# Changing a nanobody's interface with bleomycin resistance protein

The nanobody covers a patch of bleomycin resistance protein made mostly of β-strands, bordered by loops and part of a helix. All structures and binding effects described here are computed rather than measured, and may be mistaken.

Target sequence: MERKSHLLKGIPVLASLNIKKTVDFYQTKLGFNRLGYLDDNYAVIARDNFVVHFWKCNDKIHPENTSCYVDVEDIDTLYKELKTFGVIHPNGTLKNHPYGMREFAILDLDGNLIKFGQEIEN

Starting nanobody: QVQLVESGGGLVQAGGSLRLSCAASGSTSSINGMGWYRQAPGKQRDFLAVIYRDGSTYYADSVKGRFTISRDNAKNTAYLQMNSLKVEDTAVYYCAAITNPLYIDLYWGQGTQVTVSS

Modelled complex:
Amino acid sequence: MERKSHLLKGIPVLASLNIKKTVDFYQTKLGFNRLGYLDDNYAVIARDNFVVHFWKCNDKIHPENTSCYVDVEDIDTLYKELKTFGVIHPNGTLKNHPYGMREFAILDLDGNLIKFGQEIEN
Amino acid sequence: QVQLVESGGGLVQAGGSLRLSCAASGSTSSINGMGWYRQAPGKQRDFLAVIYRDGSTYYADSVKGRFTISRDNAKNTAYLQMNSLKVEDTAVYYCAAITNPLYIDLYWGQGTQVTVSS
């Protein structure tokens, strides 16, 4: 009998200079209102089906060079929501791109880049 | 399989106090943490406080200093002591049990209404 393994989902692990401040930012500005593991060195938070982890770092080079990409349903509504908190990356406003995605990006408090995208139908 | 039942909600005047309880039953040995959330009409469900198996706690900044989470491990019960209540604290309060903190695998109660009158 042959068993077949399945990868289920990816969970990004981003860097944080201060775990408590990161959790507060994601809860209040990005709507990540579900909390899992938390201590001074590590956090697990989620919004909808998207779970993200944070490890405590001591150098901003880590968050400034870390990013992830999030697939989104109804990206226009999300953009309108997040725009009100002033978190949109100045070079990452909502646009359609020639590779078939509608995208925008944010920077979190420590410089992690979060890209959001939705496949353009047609 | 974990079941959660909240109690202790009700009507209270601004400045008053309430103590909420959340009794867990079922597979309670799998619970790694218990937390409280609230949802005001037309808003998202907001995190308030969590207490982990080792007794460590974390609070949202909006309630820090006014709310205290605690637990009684023998009774599998978490408590939320709410002091200095404000009208903006009016919401349905939900208990949550965390069974896998790395995926945020949560079990929810049915909620208990808290109404703060001016």

Numbering runs sequentially along each chain and follows no antibody scheme. At the start, the binder's CDR3 lies along target Arg34 to Tyr37, while CDR2 meets target Gly36 to Leu38 and Lys20. Framework residues also reach target Asn33 and Leu35. Each candidate is compared with the parent sequence, the best design up to that point.

## Tyr52Arg

Predicted affinity (Tyr52Arg): a decline from the parent sequence. In CDR2, binder Tyr52 hydrogen-bonds to the backbone of target Gly36 and Leu38 and rests against target Tyr37. The arginine candidate cannot be placed reliably, so losing those contacts is only a possible cause. Tyr52 stays.

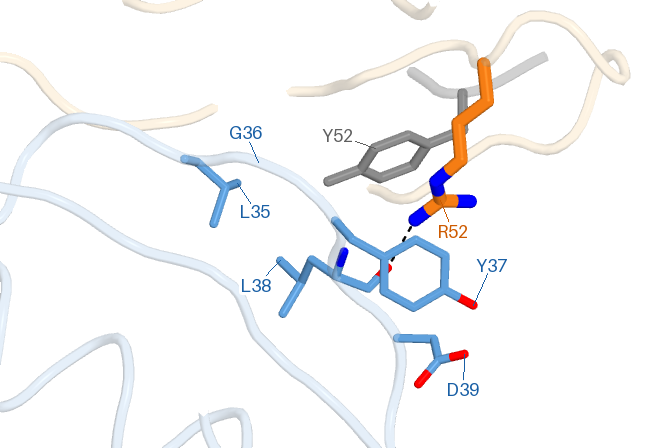
Tyr52Arg beside target Leu35 to Asp39, with the old side chain gray, the new one orange and target residues blue. Each close-up shows one of several predicted models, with close polar atoms joined by dashes; a bond that most other predictions lack is treated as absent in the text.

## Tyr52Ser + Leu102Tyr

The Tyr52Ser + Leu102Tyr candidate's computed affinity for the target decreases. Serine removes the ring at binder position 52, while tyrosine enlarges a CDR3 residue that touches target His53 and hydrogen-bonds to it through its own backbone. With no dependable model of the complex, neither change can be singled out. Both are dropped.

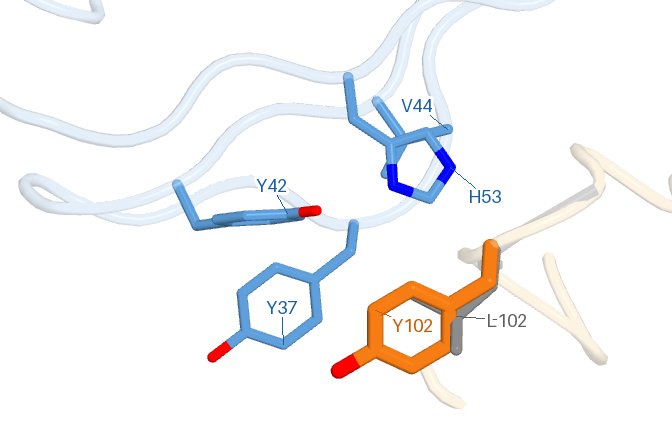
Leu102Tyr with target Tyr37, Tyr42, Val44 and His53.

## Tyr103Ile

The call for Tyr103Ile is that predicted binding is up. In CDR3, binder Tyr103 only grazes target Val51. Isoleucine grazes both target Val51 and Ile11, and binder Pro101 gains contact with target Gly36. An aliphatic side chain may suit these nonpolar neighbours or help the loop settle, though such light contacts explain little. Ile103 enters the parent sequence.

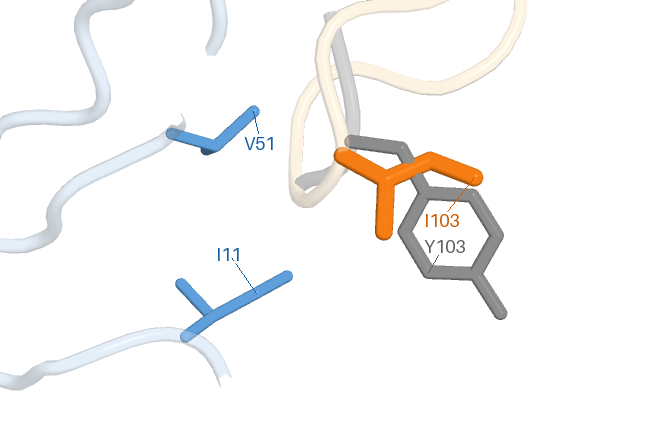
Tyr103Ile near target Ile11 and Val51.

## Tyr58Leu + Ile104Glu

Modelled binding under Tyr58Leu + Ile104Glu is severely impaired. Binder Tyr58, in CDR2, lies against target Lys20 and Leu38. Binder Ile104, in CDR3, nestles among target Arg34 to Gly36, Val44 to Ala46, and Val51. Burying a carboxylate in this largely nonpolar site is probably costly, but the candidate has no reliable placement and the two effects cannot be separated. Neither change is kept.

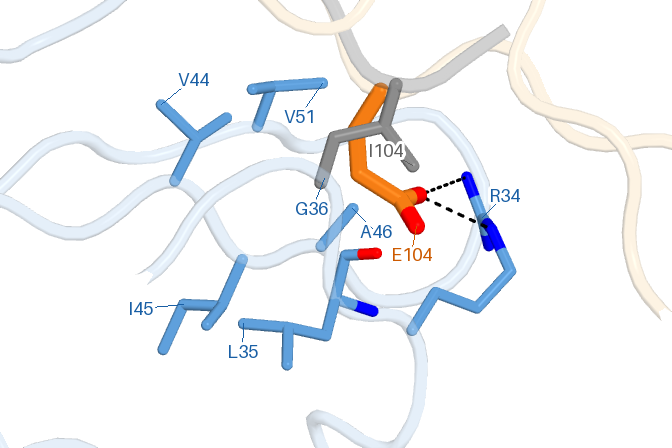
Ile104Glu among target Arg34 to Gly36, Val44 to Ala46, and Val51.

## Tyr52Lys + Pro101Leu

Following Tyr52Lys + Pro101Leu, the nanobody is expected to bind more weakly. Lysine keeps the hydrogen bond to the backbone of target Leu38, but loses the one to Gly36 and the packing against target Tyr37 and Leu38. Binder Tyr58 also leaves target Lys20. In CDR3, Leu101 reproduces proline's contacts with target Gly36 and Tyr37, so the visible losses lie in CDR2. The parent sequence stands.

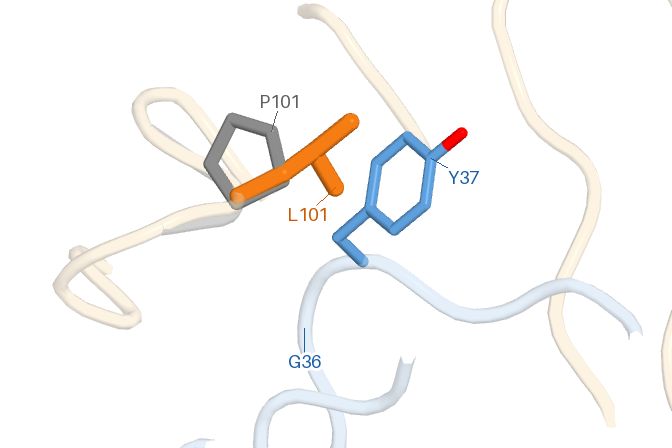
Pro101Leu beside target Gly36 and Tyr37.

## Tyr52Gln

Predicted affinity (Tyr52Gln): no real departure from the parent sequence. Glutamine retains only the hydrogen bond to the backbone of target Leu38, while the binder's framework Tyr37 gains contact with target Arg34. The ring at position 52 appears dispensable when a neutral, polar side chain takes its place. Without a gain, the change is not adopted.

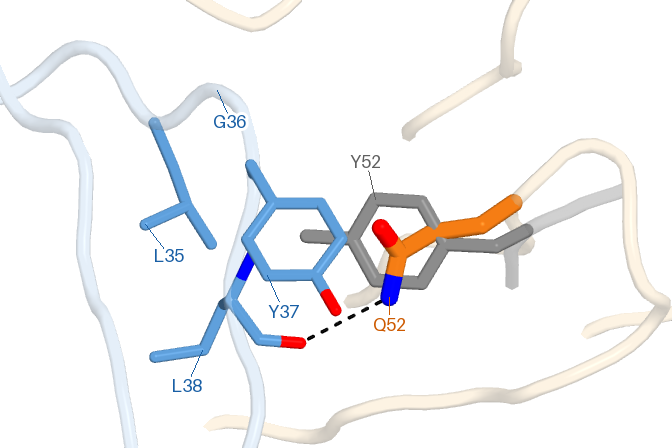
Tyr52Gln alongside target Leu35 to Leu38.

## Tyr52Arg on the Ile103 background

The Tyr52Arg candidate's modelled affinity decreases sharply. Like glutamine, arginine holds only the bond to the backbone of target Leu38. In addition, binder Arg45 loses its backbone hydrogen bond to target Asn33, and binder Tyr58 loses target Lys20. A long, positively charged side chain may shift how the whole nanobody sits. The change is discarded.

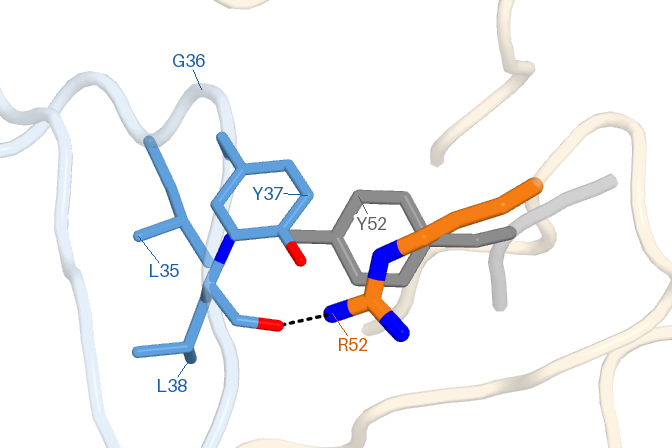
Tyr52Arg next to target Leu35 to Leu38.

## Tyr52Lys

For Tyr52Lys, the call is that predicted binding is far down. Lysine also keeps just the bond to target Leu38, and the link from binder Arg45 to target Asn33 again disappears. Since glutamine makes the same local bond without penalty, charge or length is the likelier problem. The milder decline with Pro101Leu present hints that leucine offsets some of the cost. Tyr52 remains.

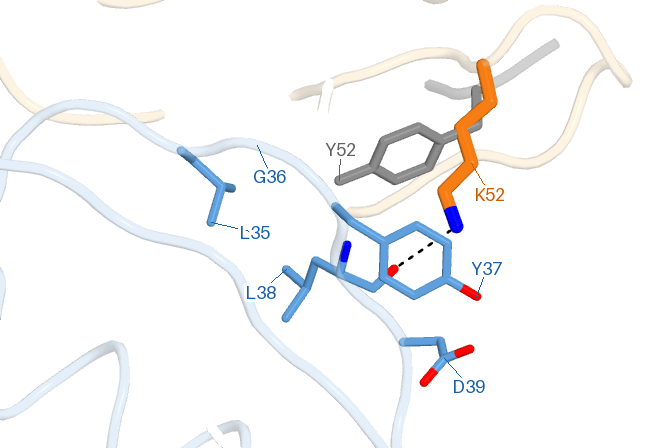
Tyr52Lys with target Leu35 to Asp39.

## Val50Met + Tyr52Val

Computed binding under Val50Met + Tyr52Val is impaired. In CDR2, methionine packs against target Leu35, which binder Val50 scarcely reaches, but Val52 makes no lasting target contact. Binder Tyr58 trades target Lys20 for a hydrogen bond to the backbone of target Leu38, and binder Ile98 meets target Gly36. These gains may not make up for a short side chain at position 52 that cannot hydrogen-bond. Both changes are dropped.

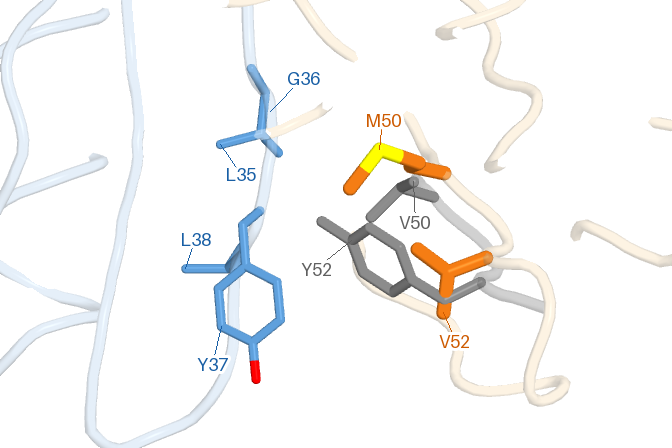
Val50Met + Tyr52Val beside target Leu35 to Leu38.

## Leu106Asp

Following Leu106Asp, the nanobody is predicted to bind more strongly. In CDR3, leucine simply leans on target Arg34, whereas aspartate forms a salt bridge with it. Binder Ile104 gains a backbone hydrogen bond to the same arginine. Binder Val50 and Ile98 close onto target Leu35 and Gly36, although binder Tyr52 stops packing against target Leu38. Pairing the charges plausibly steadies the loop along the strand. Asp106 joins Ile103 in the parent sequence.

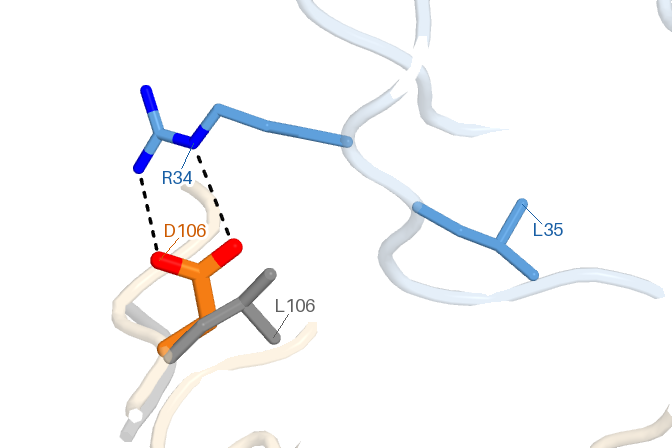
Leu106Asp with target Arg34 and Leu35.

## Tyr52Ile + Ile104Leu

Predicted affinity (Tyr52Ile + Ile104Leu): a decline from the parent sequence. Binder Leu104 keeps all of isoleucine's partners, but Ile52 loses both hydrogen bonds and only brushes target Leu38. Binder Leu102 gains target Tyr37, while Tyr58 loses target Lys20. The contacts point toward position 52, though a poorer fit of leucine cannot be excluded. Neither change is retained.

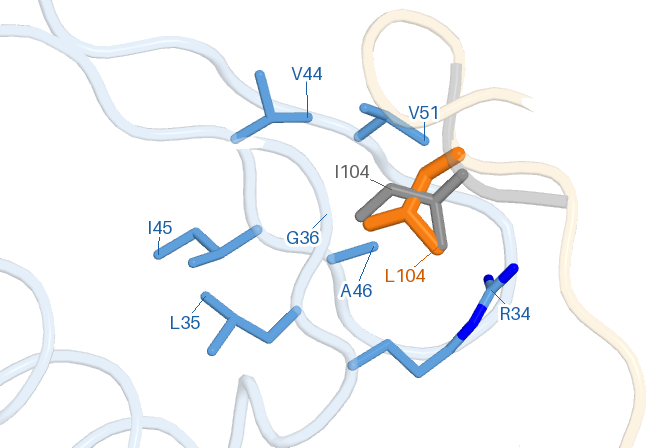
Ile104Leu amid target Arg34 to Gly36, Val44 to Ala46, and Val51.

## Tyr52Leu + Tyr58Phe

The Tyr52Leu + Tyr58Phe candidate's expected affinity falls steeply. Binder Leu52 makes only glancing contact with target Leu38. Binder Phe58 keeps target Leu38 but loses Lys20, and binder Ile98 comes away from target Gly36. Removing both hydroxyls may leave CDR2 poorly matched to the polar backbone here. The parent sequence is unchanged.

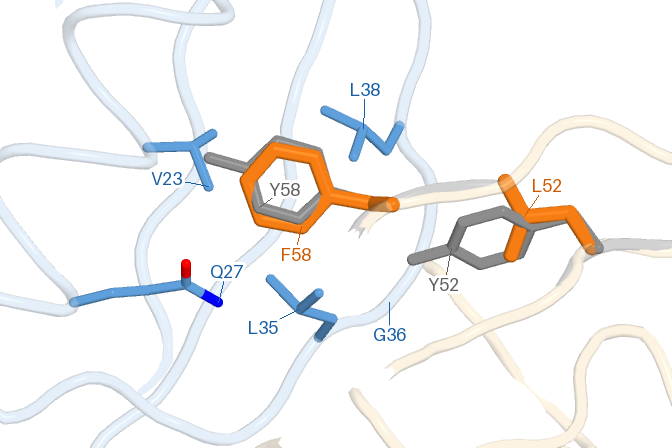
Tyr52Leu + Tyr58Phe, with the old binder laid onto the new pose, near target Val23, Gln27, Leu35, Gly36 and Leu38.

## Tyr58Gln + Ile104Thr

The call for Tyr58Gln + Ile104Thr is that modelled binding is down substantially. Binder Gln58 hydrogen-bonds to target Lys20 and touches Leu38 and Asp39. Binder Thr104 keeps its backbone bond to target Arg34 but stops packing against Arg34 and Val51, and binder Ile103 loses target Ile11. A hydroxyl in the nonpolar site may be costly, as may losing the ring at position 58. Both changes are set aside.

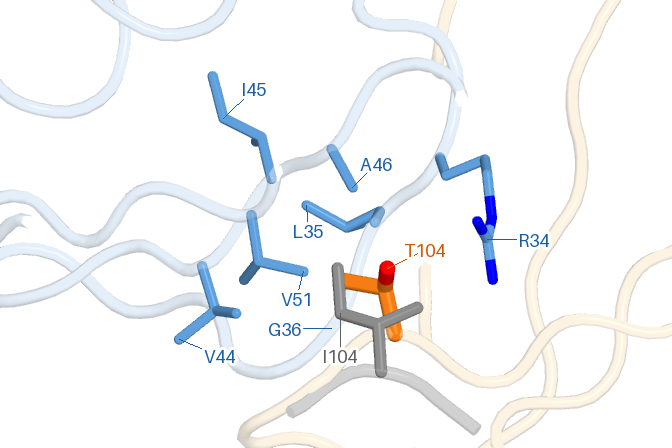
Ile104Thr with target Arg34 to Gly36, Val44 to Ala46, and Val51.

## Tyr52Gln + Ile104Val

Predicted binding under Tyr52Gln + Ile104Val is improved. Binder Gln52 rests against target Tyr37 and hydrogen-bonds to the backbone of Leu38. Binder Val104 stays nonpolar and keeps its backbone bond to target Arg34, along with packing against Arg34, Gly36, Ala46 and Val51. It gives up target Leu35, Val44 and Ile45.

Elsewhere, binder Asp61 loses its salt bridge to target Lys20 and approaches the like-charged target Asp24. Binder Pro101 loses its backbone bond to target Tyr37, and Ile103 loses target Ile11. The contacts therefore do not explain the gain. Glutamine's neutral result on an earlier parent hints at a role for valine, but valine is not tested alone. Both changes are carried forward.

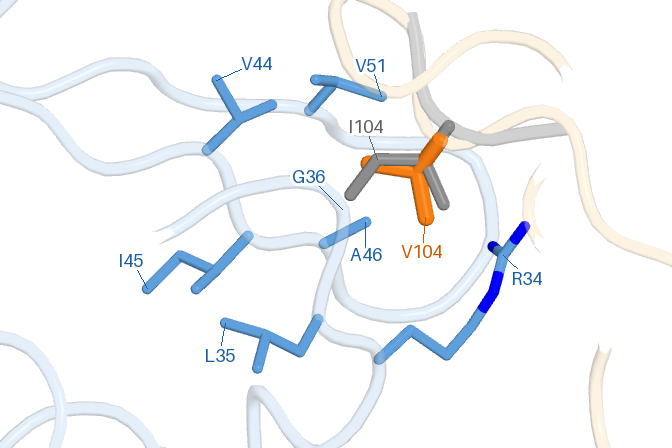
Ile104Val among target Arg34 to Gly36, Val44 to Ala46, and Val51.

## Ile103Leu

Following Ile103Leu, the nanobody is expected to bind about as strongly as before. Either side chain only skims target Ile11 and Val51, so branching seems to matter little here. Binder Tyr37 adds a hydrogen bond to the backbone of target Asn33 without evident benefit. Ile103 stays.

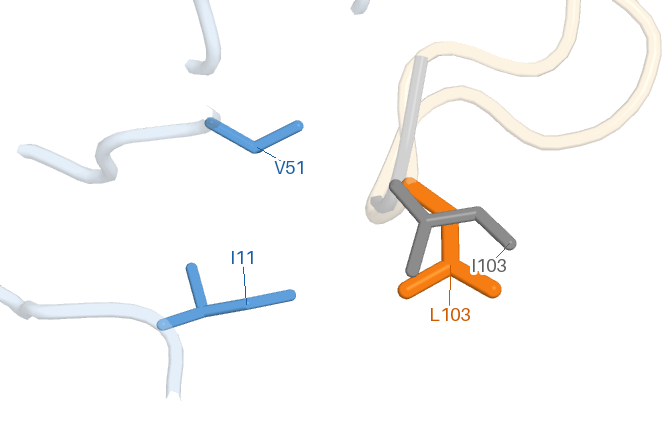
Ile103Leu near target Ile11 and Val51.

## Gln52Arg + Ile98Val

Predicted affinity (Gln52Arg + Ile98Val): a large decline from the parent sequence. Arginine keeps the bond to target Leu38 but leaves target Tyr37. In CDR3, the shorter Val98 loses target Gly36 and hardly reaches Leu35. Binder Phe47 loses target Gln27, although Asp61, Pro101 and Ile103 recover their earlier interactions. The decline fits arginine's other results, but valine may contribute. Neither is kept.

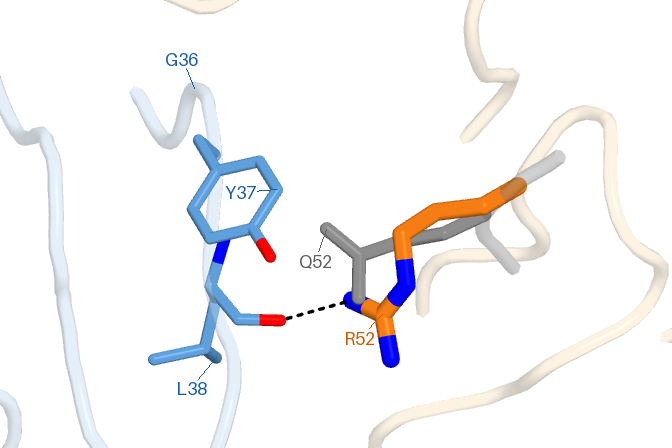
Gln52Arg beside target Gly36, Tyr37 and Leu38.

## Tyr52Gln + Tyr103Ile + Ile104Val + Leu106Asp

The best design overall carries these four changes. It is predicted to bind far better than the starting nanobody, and its interface is modelled with confidence.

Final sequence: QVQLVESGGGLVQAGGSLRLSCAASGSTSSINGMGWYRQAPGKQRDFLAVIQRDGSTYYADSVKGRFTISRDNAKNTAYLQMNSLKVEDTAVYYCAAITNPLIVDDYWGQGTQVTVSS

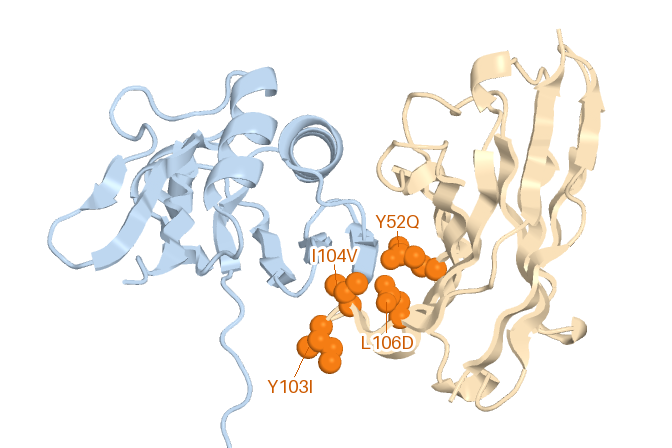
The whole final complex, with the target pale blue, the binder pale orange and side chains that differ from the start as orange spheres.

The predictions favor a binder that follows the target strand from Arg34 to Leu38, combining hydrogen bonds with nonpolar packing. In CDR3, they favor aspartate at 106 to pair with target Arg34, isoleucine or leucine at 103, and a compact nonpolar residue such as valine at 104. In CDR2, they favor a neutral hydrogen-bonding side chain at 52, either glutamine or tyrosine. Binder Val50, Tyr58, Ile98, Pro101 and Leu102 support the interface, together with framework Tyr37, Gln44, Arg45 and Phe47.

The clearest thing to avoid is arginine or lysine at binder position 52. The predictions also disfavor serine or aliphatic residues at 52, polar or charged residues at 104, and replacing Tyr58, though that evidence comes only from paired changes.